Substitutions in an antibody against a DUF4398 protein

The starting design is an antibody Fv whose loops rest on a mostly helical, glutamate-rich surface of a DUF4398 domain-containing protein from Thiohalomonas denitrificans. Every structure and binding outcome here is a computational prediction, not a measurement.

The target, possibly one domain of the protein: MVSLSRMTGALALLALAGGCTGPQFTEPPTVSLSDAEQALEEAHATRAAEFAALEVQMAEDKLKQARSIAASEEPSNRSRHLAEQAEIDARLAIMKAETERLQQIKRQLEENIELLREELDS

The starting design: VH: DVQLVESGGGLVQPGGSRKLSCAASGFTFNSYSMHWVRQAPEMGLEWVAYISYKPNNGYYGDTVKGRFTISRDNPKNTLFLQMTSLRSEDTAMYYCARNSPIDDGFSRSMEYWGQGTSVTVSS VL: NIMLTQSPSSLAVSAGERVTMSCKSTQSLLSKTDKENYLAWYQQKPGQSPKLLIYWASTRASGVPDRFTGSGSGTDFTLTINSVQPEDLAVYYCHQPKFGNTFGGGTKLEIK

Predicted starting complex, target first:
């Protein structure tokens, strides 16, 4: 089974955003759960839980809730929406962690430049 | 009968390049995230890289970022590590390893390892 | 940066003895969401690749003898071998996959 998370991300958002009348999504939200699970796996591979702990925690909690609903309730849009939100939160965590890493590199470079300027001024 | 077999190692000069392969069999390769882990002579294990099974995003340890690229060919059940700008510190045994499956609760442990392929960077 | 500190770095025991080794993390590995500790143990015998022994701090991987026991939570973890066998000669590594991937420095077990 091939995950469609990257290509389906754009197409799935269009498909999922298009239906607003009645319970058109009564099927289990298998694709959105799989996409959220993969995004969280990536977040943990990148140290996002260190730099963006809140976003990782929010994604984990939403995925847990989405899985619980999918396992024990009739199919609903709520489970799918929670899984989609979990994926977004995990992807945000990854981006936030990379931003923090780059800011740390920038600060270190600025400190090194200031040390060199101090040596030249002495 | 899960099997991971690395190849492509050998002797390389500093500044050189080398592409490692890991042939996978006995499981549905495109459903598993994969790692490269290395071990310098007489040293411990160092994580090198991770690649997701979809959309195949790669992530790297600080010591190799910018120099190494992890990739995969899912139809051919093959994982790759492209190494460039090699240094003596990159001398190691290189292992590929399979991440735990998502449906086992996300332990994210490395369940299966290959036998390794040796890379020696020497002038 | 998460560090995993293993102790002792090496030890030697007689076959049949009980062995305990430690892995300490600079941050808690306990997930509040699923209540699991993301800490694994690997065995690497001389000339071989690593083999998974324990995941989630205390769950034995398939085919691992029950003399191997993982315990601990949060930042402090222990691998115990209740009756060491000659084939247990190896280096043992802990690993955390919660904050990227980090391996401990290893504990070398020798059999007298």
């Amino acid at each position: 089974m091939v995950s469609l998370s990257r290509m389906t991300g754009a197409l799935a958002l269009l498909a999922l955003a298009g239906g607003c009348t009645g319970p058109q999504f009564t099927e289990p939200p298998t694709v959105s759960l799989s996409d959220a699970e993969q995004a969280l796996e990536e977040a943990h591979a990148t140290r996002a839980a260190e730099f963006a702990a809140l976003e990782v925690q929010m994604a984990e909690d939403k995925l847990k809730q989405a899985r619980s609903i999918a396992a024990s309730e009739e199919p609903s849009n709520r489970s799918r929406h929670l899984a989609e939100q979990a994926e977004i939160d995990a992807r945000l965590a990854i981006m936030k962690a990379e931003t923090e890493r780059l800011q740390q590199i920038k600060r270190q470079l600025e400190e090194n430049i200031e040390l060199l300027r101090e040596e030249l001024d002495s | 009968d899960v099997q991971l077999v690395e190849s492509g190692g050998g002797l390389v000069q500093p500044g050189g390049s080398r592409k490692l392969s890991c042939a996978a069999s006995g499981f549905t390769f495109n459903s598993y995230s994969m790692h490269w882990v290395r071990q310098a002579p007489e040293m411990g294990l160092e994580w090198v890289a991770y690649i997701s099974y979809k959309p195949n995003n790669g992530y790297y340890g600080d010591t190799v970022k910018g120099r190494f690229t992890i990739s995969r060919d899912n139809p051919k059940n093959t994982l790759f590590l492209q190494m460039t700008s090699l240094r003596s510190e990159d001398t190691a045994m290189y292992y590929c390893a399979r991440n735990s499956p998502i449906d086992d609760g996300f332990s994210r442990s490395m369940e299966y390892w290959g036998q390794g392929t040796s890379v020696t960077v020497s002038s | 940066n998460i560090m995993l500190t293993q102790s002792p770095s090496s030890l030697a025991v007689s076959a049949g003895e009980r062995v305990t080794m430690s892995c300490k993390s600079t941050q808690s590995l306990l997930s509040k969401t699923d209540k699991e500790n993301y800490l694994a143990w690997y065995q690497q015998k001389p000339g071989q690749s690593p083999k998974l022994l324990i995941y989630w701090a205390s769950t034995r991987a398939s085919g691992v003898p029950d003399r191997f026991t993982g315990s601990g939570s949060g930042t402090d973890f222990t691998l115990t071998i209740n009756s060491v066998q000659p084939e247990d000669l190896a280096v043992y590594y802990c690993h955390q996959p919660k904050f990227g991937n980090t391996f401990g420095g290893g504990t070398k077990l020798e059999i007298k």

Numbering is sequential along each chain. Antibody residues are labelled heavy or light, and all others belong to the target. The heavy loops cover Glu37 to Thr46, with several hydrogen bonds to Glu41 and Glu42. The third light loop lies along His44 to Glu50, while the first reaches Gln57 to Lys64. Each mutant is built on the baseline, the best design so far.

The first mutant changes heavy serine 33 to asparagine and heavy tyrosine 50 to glycine. Heavy Ser33 hydrogen-bonds to Glu41, while heavy Tyr50 bonds to Gln38 and Glu41 and packs against Glu41, Glu42 and Ala45. This variant is predicted to perform far worse than the baseline. No reliable pose emerges. Glycine probably leaves a hollow where the ring sat, though the asparagine may also contribute.

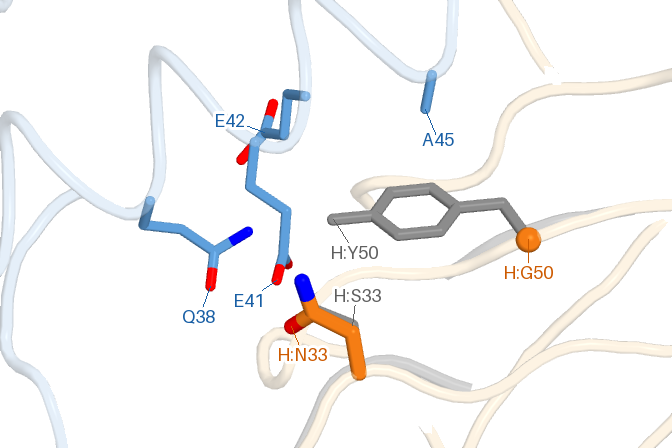
Heavy tyrosine 50 to glycine and serine 33 to asparagine, overlaid on the baseline pose by Gln38, Glu41, Glu42 and Ala45, with old side chains gray, new ones orange and target residues blue. Only one of the repeated predictions is pictured each time, with dashes for its possible hydrogen bonds; the text goes by what most predictions agree on, which may be fewer bonds.

Next, heavy tyrosine 50 to lysine is paired with light lysine 98 to leucine. The tyrosine lies on Glu41, Glu42 and Ala45, and light Lys98 hydrogen-bonds to His44 through its backbone. The computed binding call is a large loss, with no dependable placement. Lysine complements glutamate in charge, but may be a poor substitute for a flat packing surface.

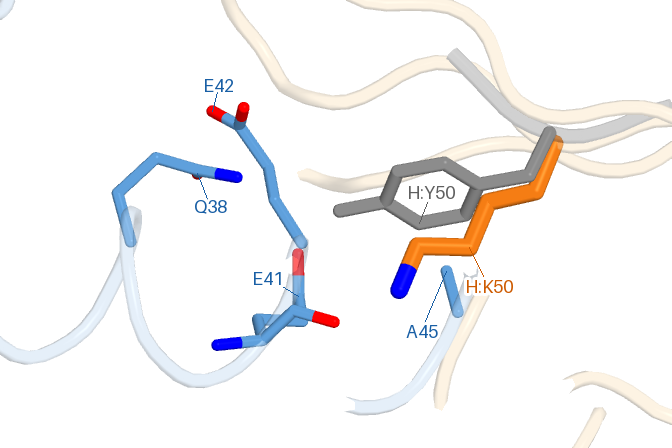
Heavy tyrosine 50 to lysine, overlaid on the baseline pose by Gln38, Glu41, Glu42 and Ala45.

Heavy glutamate 111 to aspartate comes with light serine 31 to asparagine. The glutamate has no steady target contact, and the serine only grazes Glu60. Adding these substitutions is expected to make binding tighter, and both join the baseline. Light Asn31 now hydrogen-bonds to Glu60, plausibly because its amide reaches farther, while heavy Asp111 stays out of contact. Elsewhere, heavy Ser33 gains a bond to Gln38 and light Asn1 packs against Arg47, but light Thr33 loses its bond to Glu60 and heavy Phe106 leaves Glu37. Neither substitution can be credited alone.

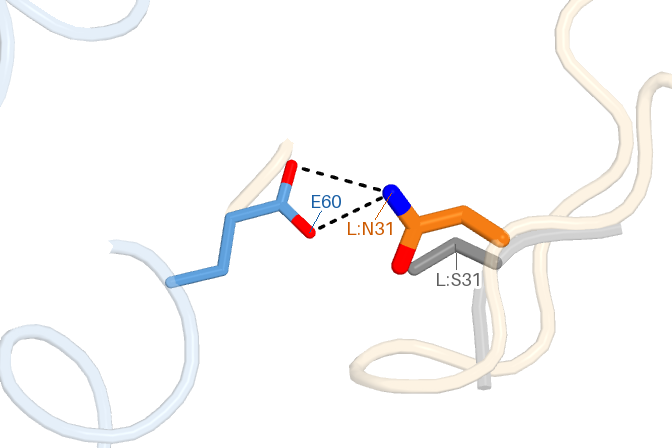
Light serine 31 to asparagine, with Glu60.

In the third heavy loop, a mutant changes serine 100 to leucine and isoleucine 102 to leucine. The serine brushes Glu41, and in this baseline the isoleucine packs against it. Against the target, this variant is predicted to do far worse than the baseline. Its pose is uncertain. Added bulk and altered branching might disturb the loop's fit.

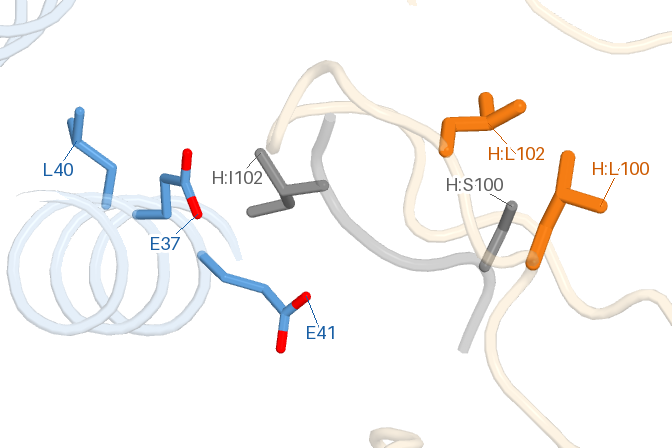
Heavy serine 100 and isoleucine 102 to leucine, overlaid on the baseline pose by Glu37, Leu40 and Glu41.

Heavy proline 55 to methionine is combined with light threonine 33 to isoleucine. The proline lightly touches Glu42 and Arg91. The threonine hydrogen-bonds to Gln57 and Asp61, packs against Glu60 and Lys64, and bonds to Lys64 through its backbone. The predicted call is a large loss, without a trustworthy pose. Isoleucine keeps threonine's branching but lacks the hydroxyl these polar neighbours probably need. Removing proline could also loosen the heavy loop.

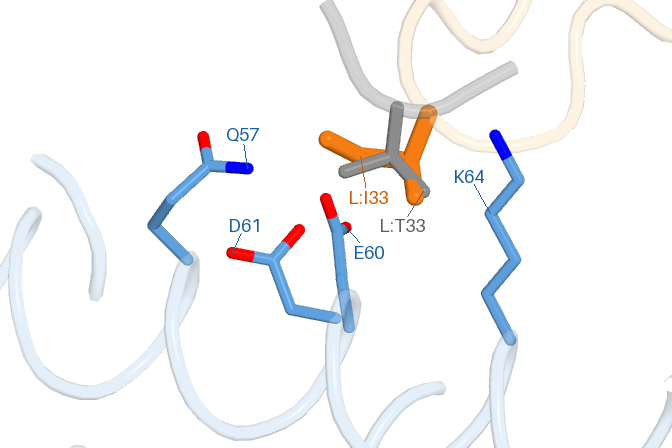
Light threonine 33 to isoleucine, with Gln57, Glu60, Asp61 and Lys64.

Another mutant carries heavy asparagine 57 to serine and heavy glycine 105 to phenylalanine. The asparagine bonds to and packs against Glu42, while the glycine makes no lasting contact. Together they are expected to make binding weaker. Heavy Ser57 only skims Glu42, and heavy Phe105 finds no steady partner. Serine seems too short to replace the amide, and the new ring offers no evident compensation.

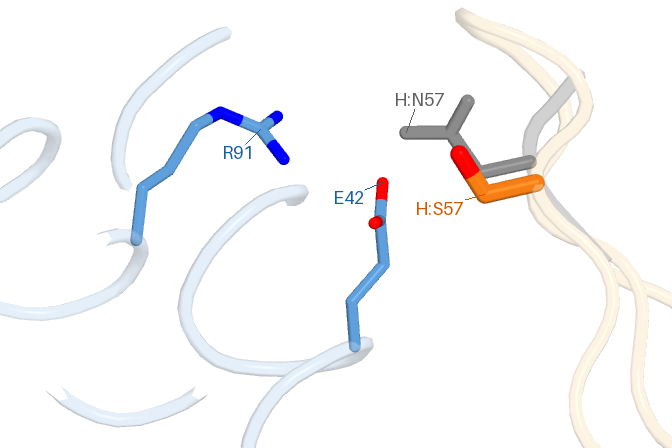
Heavy asparagine 57 to serine, with Glu42 and Arg91.

Heavy tyrosine 53 to aspartate accompanies light phenylalanine 99 to leucine. The tyrosine rests on Gln38, and the phenylalanine on Ala49 and Glu50. The variant is modelled as performing far worse than the baseline, and cannot be placed with confidence. Aspartate brings negative charge toward an acidic helix, while leucine offers less packing surface. Either could be responsible.

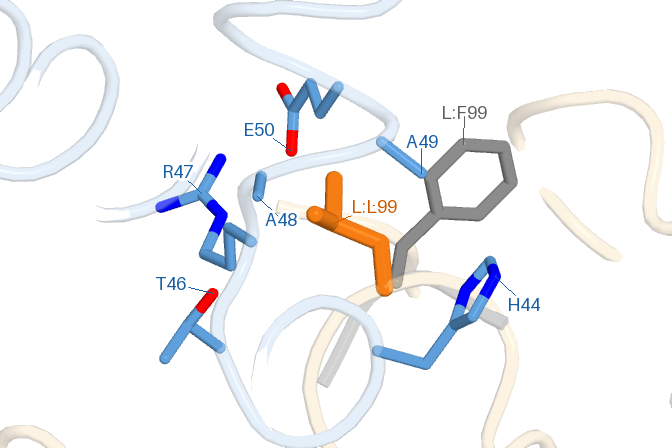
Light phenylalanine 99 to leucine, overlaid on the baseline pose by target residues His44 and Thr46 through Glu50.

Heavy tyrosine 50 to asparagine is tried with heavy aspartate 104 to glutamate. The tyrosine both bonds and packs around Glu41, whereas the aspartate has no steady contact. The computed call is a large loss, with the pose unresolved. Asparagine can form hydrogen bonds, but probably cannot fill the ring's space.

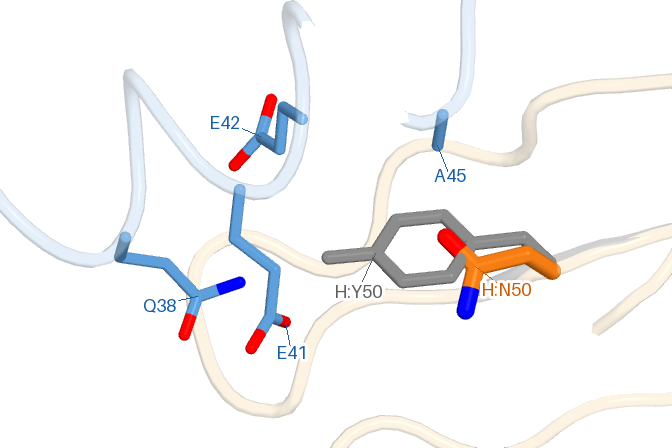
Heavy tyrosine 50 to asparagine, overlaid on the baseline pose by Gln38, Glu41, Glu42 and Ala45.

The next pair is heavy tyrosine 59 to glutamate and light glycine 100 to isoleucine. The tyrosine bonds to Glu42 and packs against it and Thr46. The glycine makes backbone-to-backbone hydrogen bonds with His44 and Thr46. Adding the pair is predicted to make binding far weaker. No convincing pose forms. The glutamate may repel Glu42, and isoleucine may crowd the close approach of the backbones.

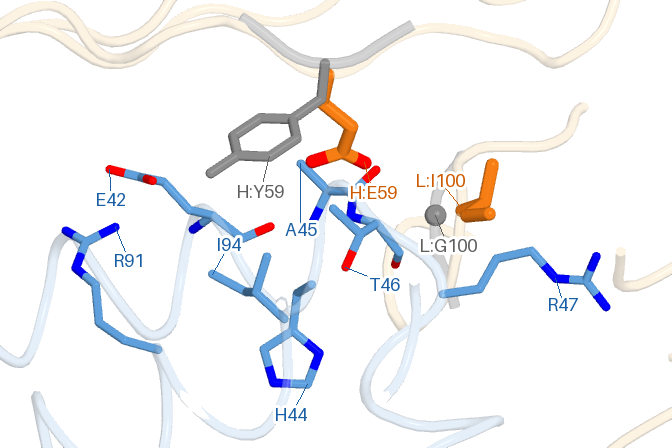
Heavy tyrosine 59 to glutamate and light glycine 100 to isoleucine, overlaid on the baseline pose by Glu42, His44 through Arg47, Arg91 and Ile94.

Heavy aspartate 103 to glutamine goes with light threonine 33 to tryptophan. The aspartate just reaches Arg67, and the threonine bonds to Gln57, Asp61 and Lys64. This variant is expected to perform far worse than the baseline, and has no settled pose. Like isoleucine, tryptophan removes the hydroxyl and adds bulk, suggesting that this site prefers something small and polar.

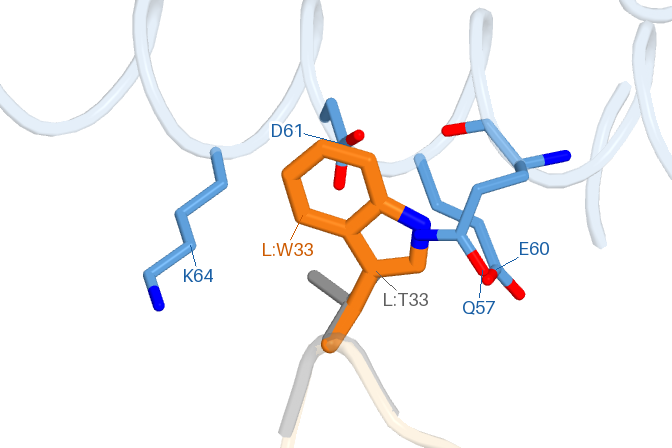
Light threonine 33 to tryptophan, overlaid on the baseline pose by Gln57, Glu60, Asp61 and Lys64.

Heavy serine 100 to lysine is paired with light lysine 32 to glutamine. The old residues make only glancing contact, with Glu41 and Gln57 respectively. The predicted call is essentially no change, so the baseline stays. Heavy Lys100 has no steady contact, and light Gln32 still grazes Gln57. Heavy Phe106 picks up Glu37 and Leu63, light Thr33 takes the Glu60 bond back from light Asn31, and light Asn1 stops packing on Arg47. Both substituted positions appear peripheral, so size alone at heavy 100 is unlikely to explain the double-leucine result.

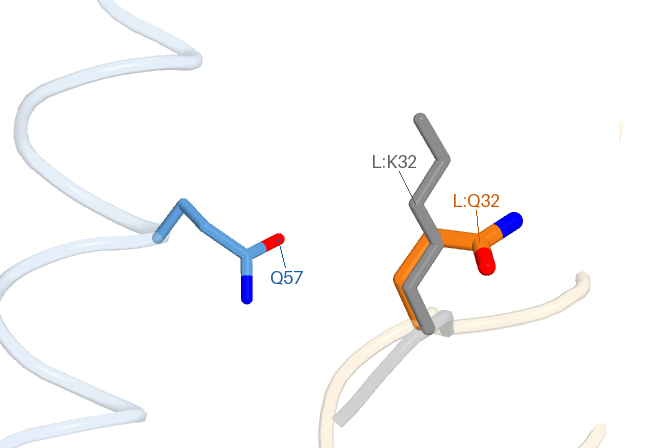
Light lysine 32 to glutamine, with Gln57.

Heavy serine 52 to lysine comes with light lysine 98 to isoleucine. The serine sits against Gln38 and Glu42, bonding to the latter, and the lysine's backbone bonds to His44. These substitutions are expected to make binding much weaker. The antibody finds no reliable placement, perhaps because a long lysine cannot fit where serine nestles against the helix.

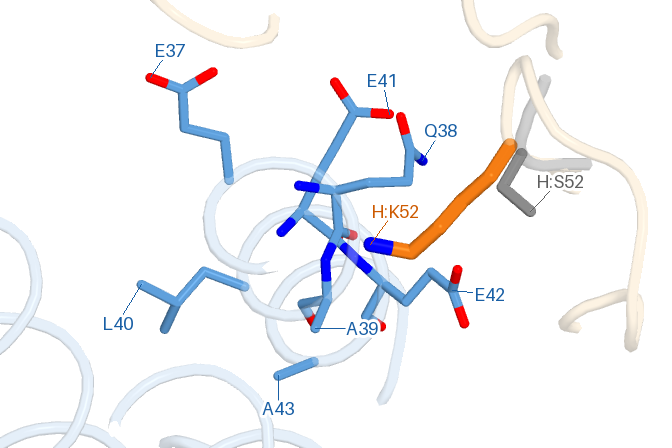
Heavy serine 52 to lysine, overlaid on the baseline pose by target residues Glu37 through Ala43.

A further mutant combines heavy lysine 54 to tyrosine with light lysine 98 to aspartate. The heavy lysine brushes Asp35, Gln38 and Glu42, and the light one holds His44 by its backbone. The variant is predicted to perform far worse than the baseline, and it docks differently. Heavy Tyr54 packs against Lys64 and Arg67 and bonds to Arg67. Light Asp98 packs against Leu54 and forms a salt bridge with Lys96, but lies near the like-charged Glu55. Losing two positive charges may disfavor the original acidic site.

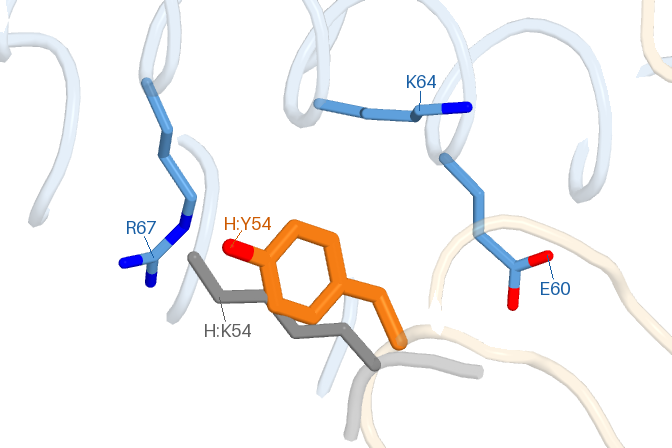
Heavy lysine 54 to tyrosine, with the baseline antibody overlaid on the mutant's pose by Glu60, Lys64 and Arg67.

Heavy tyrosine 59 to arginine is tested with light lysine 98 to threonine. The tyrosine covers Glu42 and Thr46, and the lysine contacts His44. The computed call is a large loss, with no credible pose. Neither charge has worked at heavy 59, hinting that the ring matters. However, every mutant replacing light Lys98 also fares badly, which its backbone bond alone does not explain.

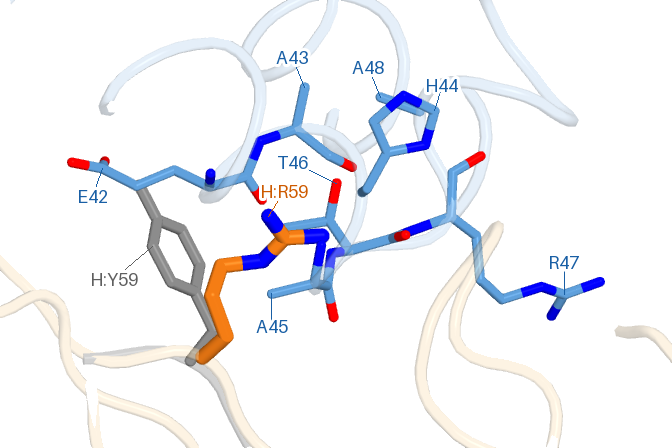
Heavy tyrosine 59 to arginine, overlaid on the baseline pose by target residues Glu42 through Ala48.

Heavy tyrosine 50 to glutamate accompanies heavy proline 101 to arginine. The tyrosine lies over Glu41, Glu42 and Ala45, while the proline skims Glu41. Adding them is predicted to make binding far weaker, and the pose is left undetermined. Glutamate would swap the ring for a negative charge beside two others, and losing proline might reshape the third heavy loop.

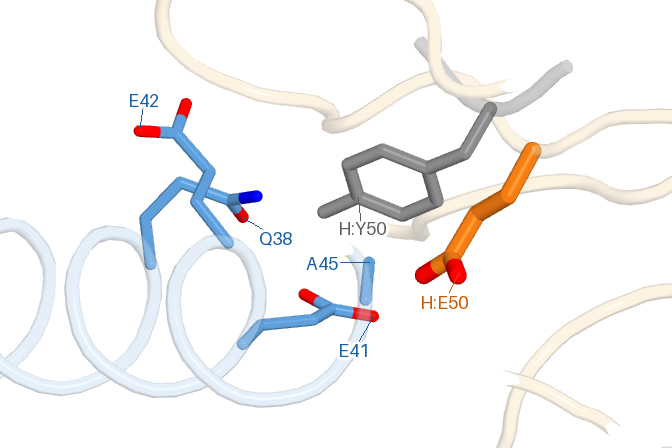
Heavy tyrosine 50 to glutamate, with Gln38, Glu41, Glu42 and Ala45.

Heavy tyrosine 50 to phenylalanine is combined with heavy tyrosine 53 to arginine. The former tyrosine bonds to Gln38 and Glu41 and packs on Glu41, Glu42 and Ala45, while the latter rests on Gln38. This variant is predicted to perform better than the baseline, and both substitutions are kept. Heavy Phe50 gives up the hydrogen bonds but retains the packing. Heavy Arg53 forms a salt bridge with Glu41, bonds to the backbone of Ser34, and packs against Gln38, bonding to it through both side chain and backbone. Heavy Phe106 now packs on Glu41, while heavy Ser33 loses its bond to Gln38 and heavy Asn99 its bond to Glu41. Plausibly the ring is what matters at heavy 50, with arginine taking over the polar work, though the two are not tested separately.

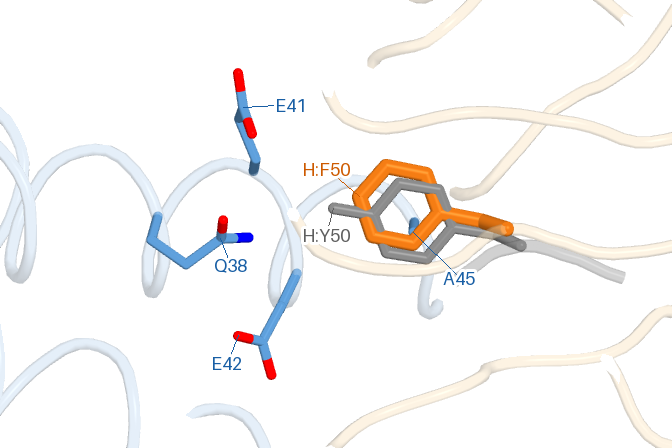
Heavy tyrosine 50 to phenylalanine, with Gln38, Glu41, Glu42 and Ala45.

This is the best design overall, with a confidently modelled interface and far better predicted binding than the start. It carries heavy Phe50, Arg53 and Asp111 and light Asn31.

Its sequence: VH: DVQLVESGGGLVQPGGSRKLSCAASGFTFNSYSMHWVRQAPEMGLEWVAFISRKPNNGYYGDTVKGRFTISRDNPKNTLFLQMTSLRSEDTAMYYCARNSPIDDGFSRSMDYWGQGTSVTVSS VL: NIMLTQSPSSLAVSAGERVTMSCKSTQSLLNKTDKENYLAWYQQKPGQSPKLLIYWASTRASGVPDRFTGSGSGTDFTLTINSVQPEDLAVYYCHQPKFGNTFGGGTKLEIK

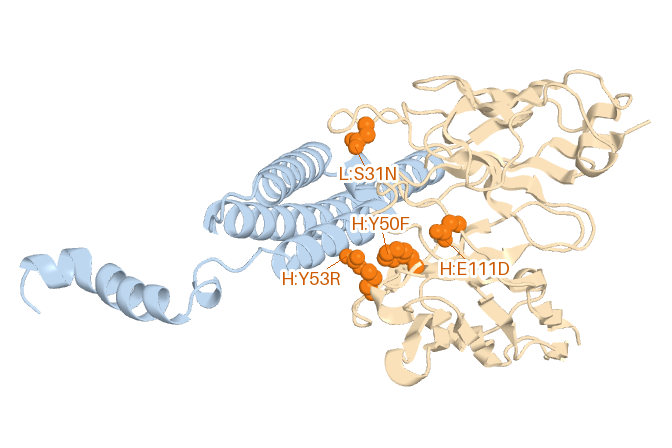
The whole final complex, with the target pale blue, the antibody pale orange and side chains that differ from the start as orange spheres.

The predictions favor a binder that grips Gln38, Glu41 and Glu42 with rings and hydrogen-bond donors. That means an aromatic ring at heavy 50, arginine at heavy 53, small serines at heavy 33 and 52, and asparagine at heavy 57 and tyrosine at heavy 59 facing Glu42. On the light chain, they favor keeping Lys98 and Gly100 for the backbone bonds around His44, Phe99 against Ala49 and Glu50, and the small, polar Thr33 between Gln57 and Lys64.

They disfavor acidic residues facing the glutamates, loss of the packing rings, and bulk at close-fitting positions. Positive charge appears useful where it can reach a partner without costing packing. Because substitutions always come in pairs, each preference remains an inference.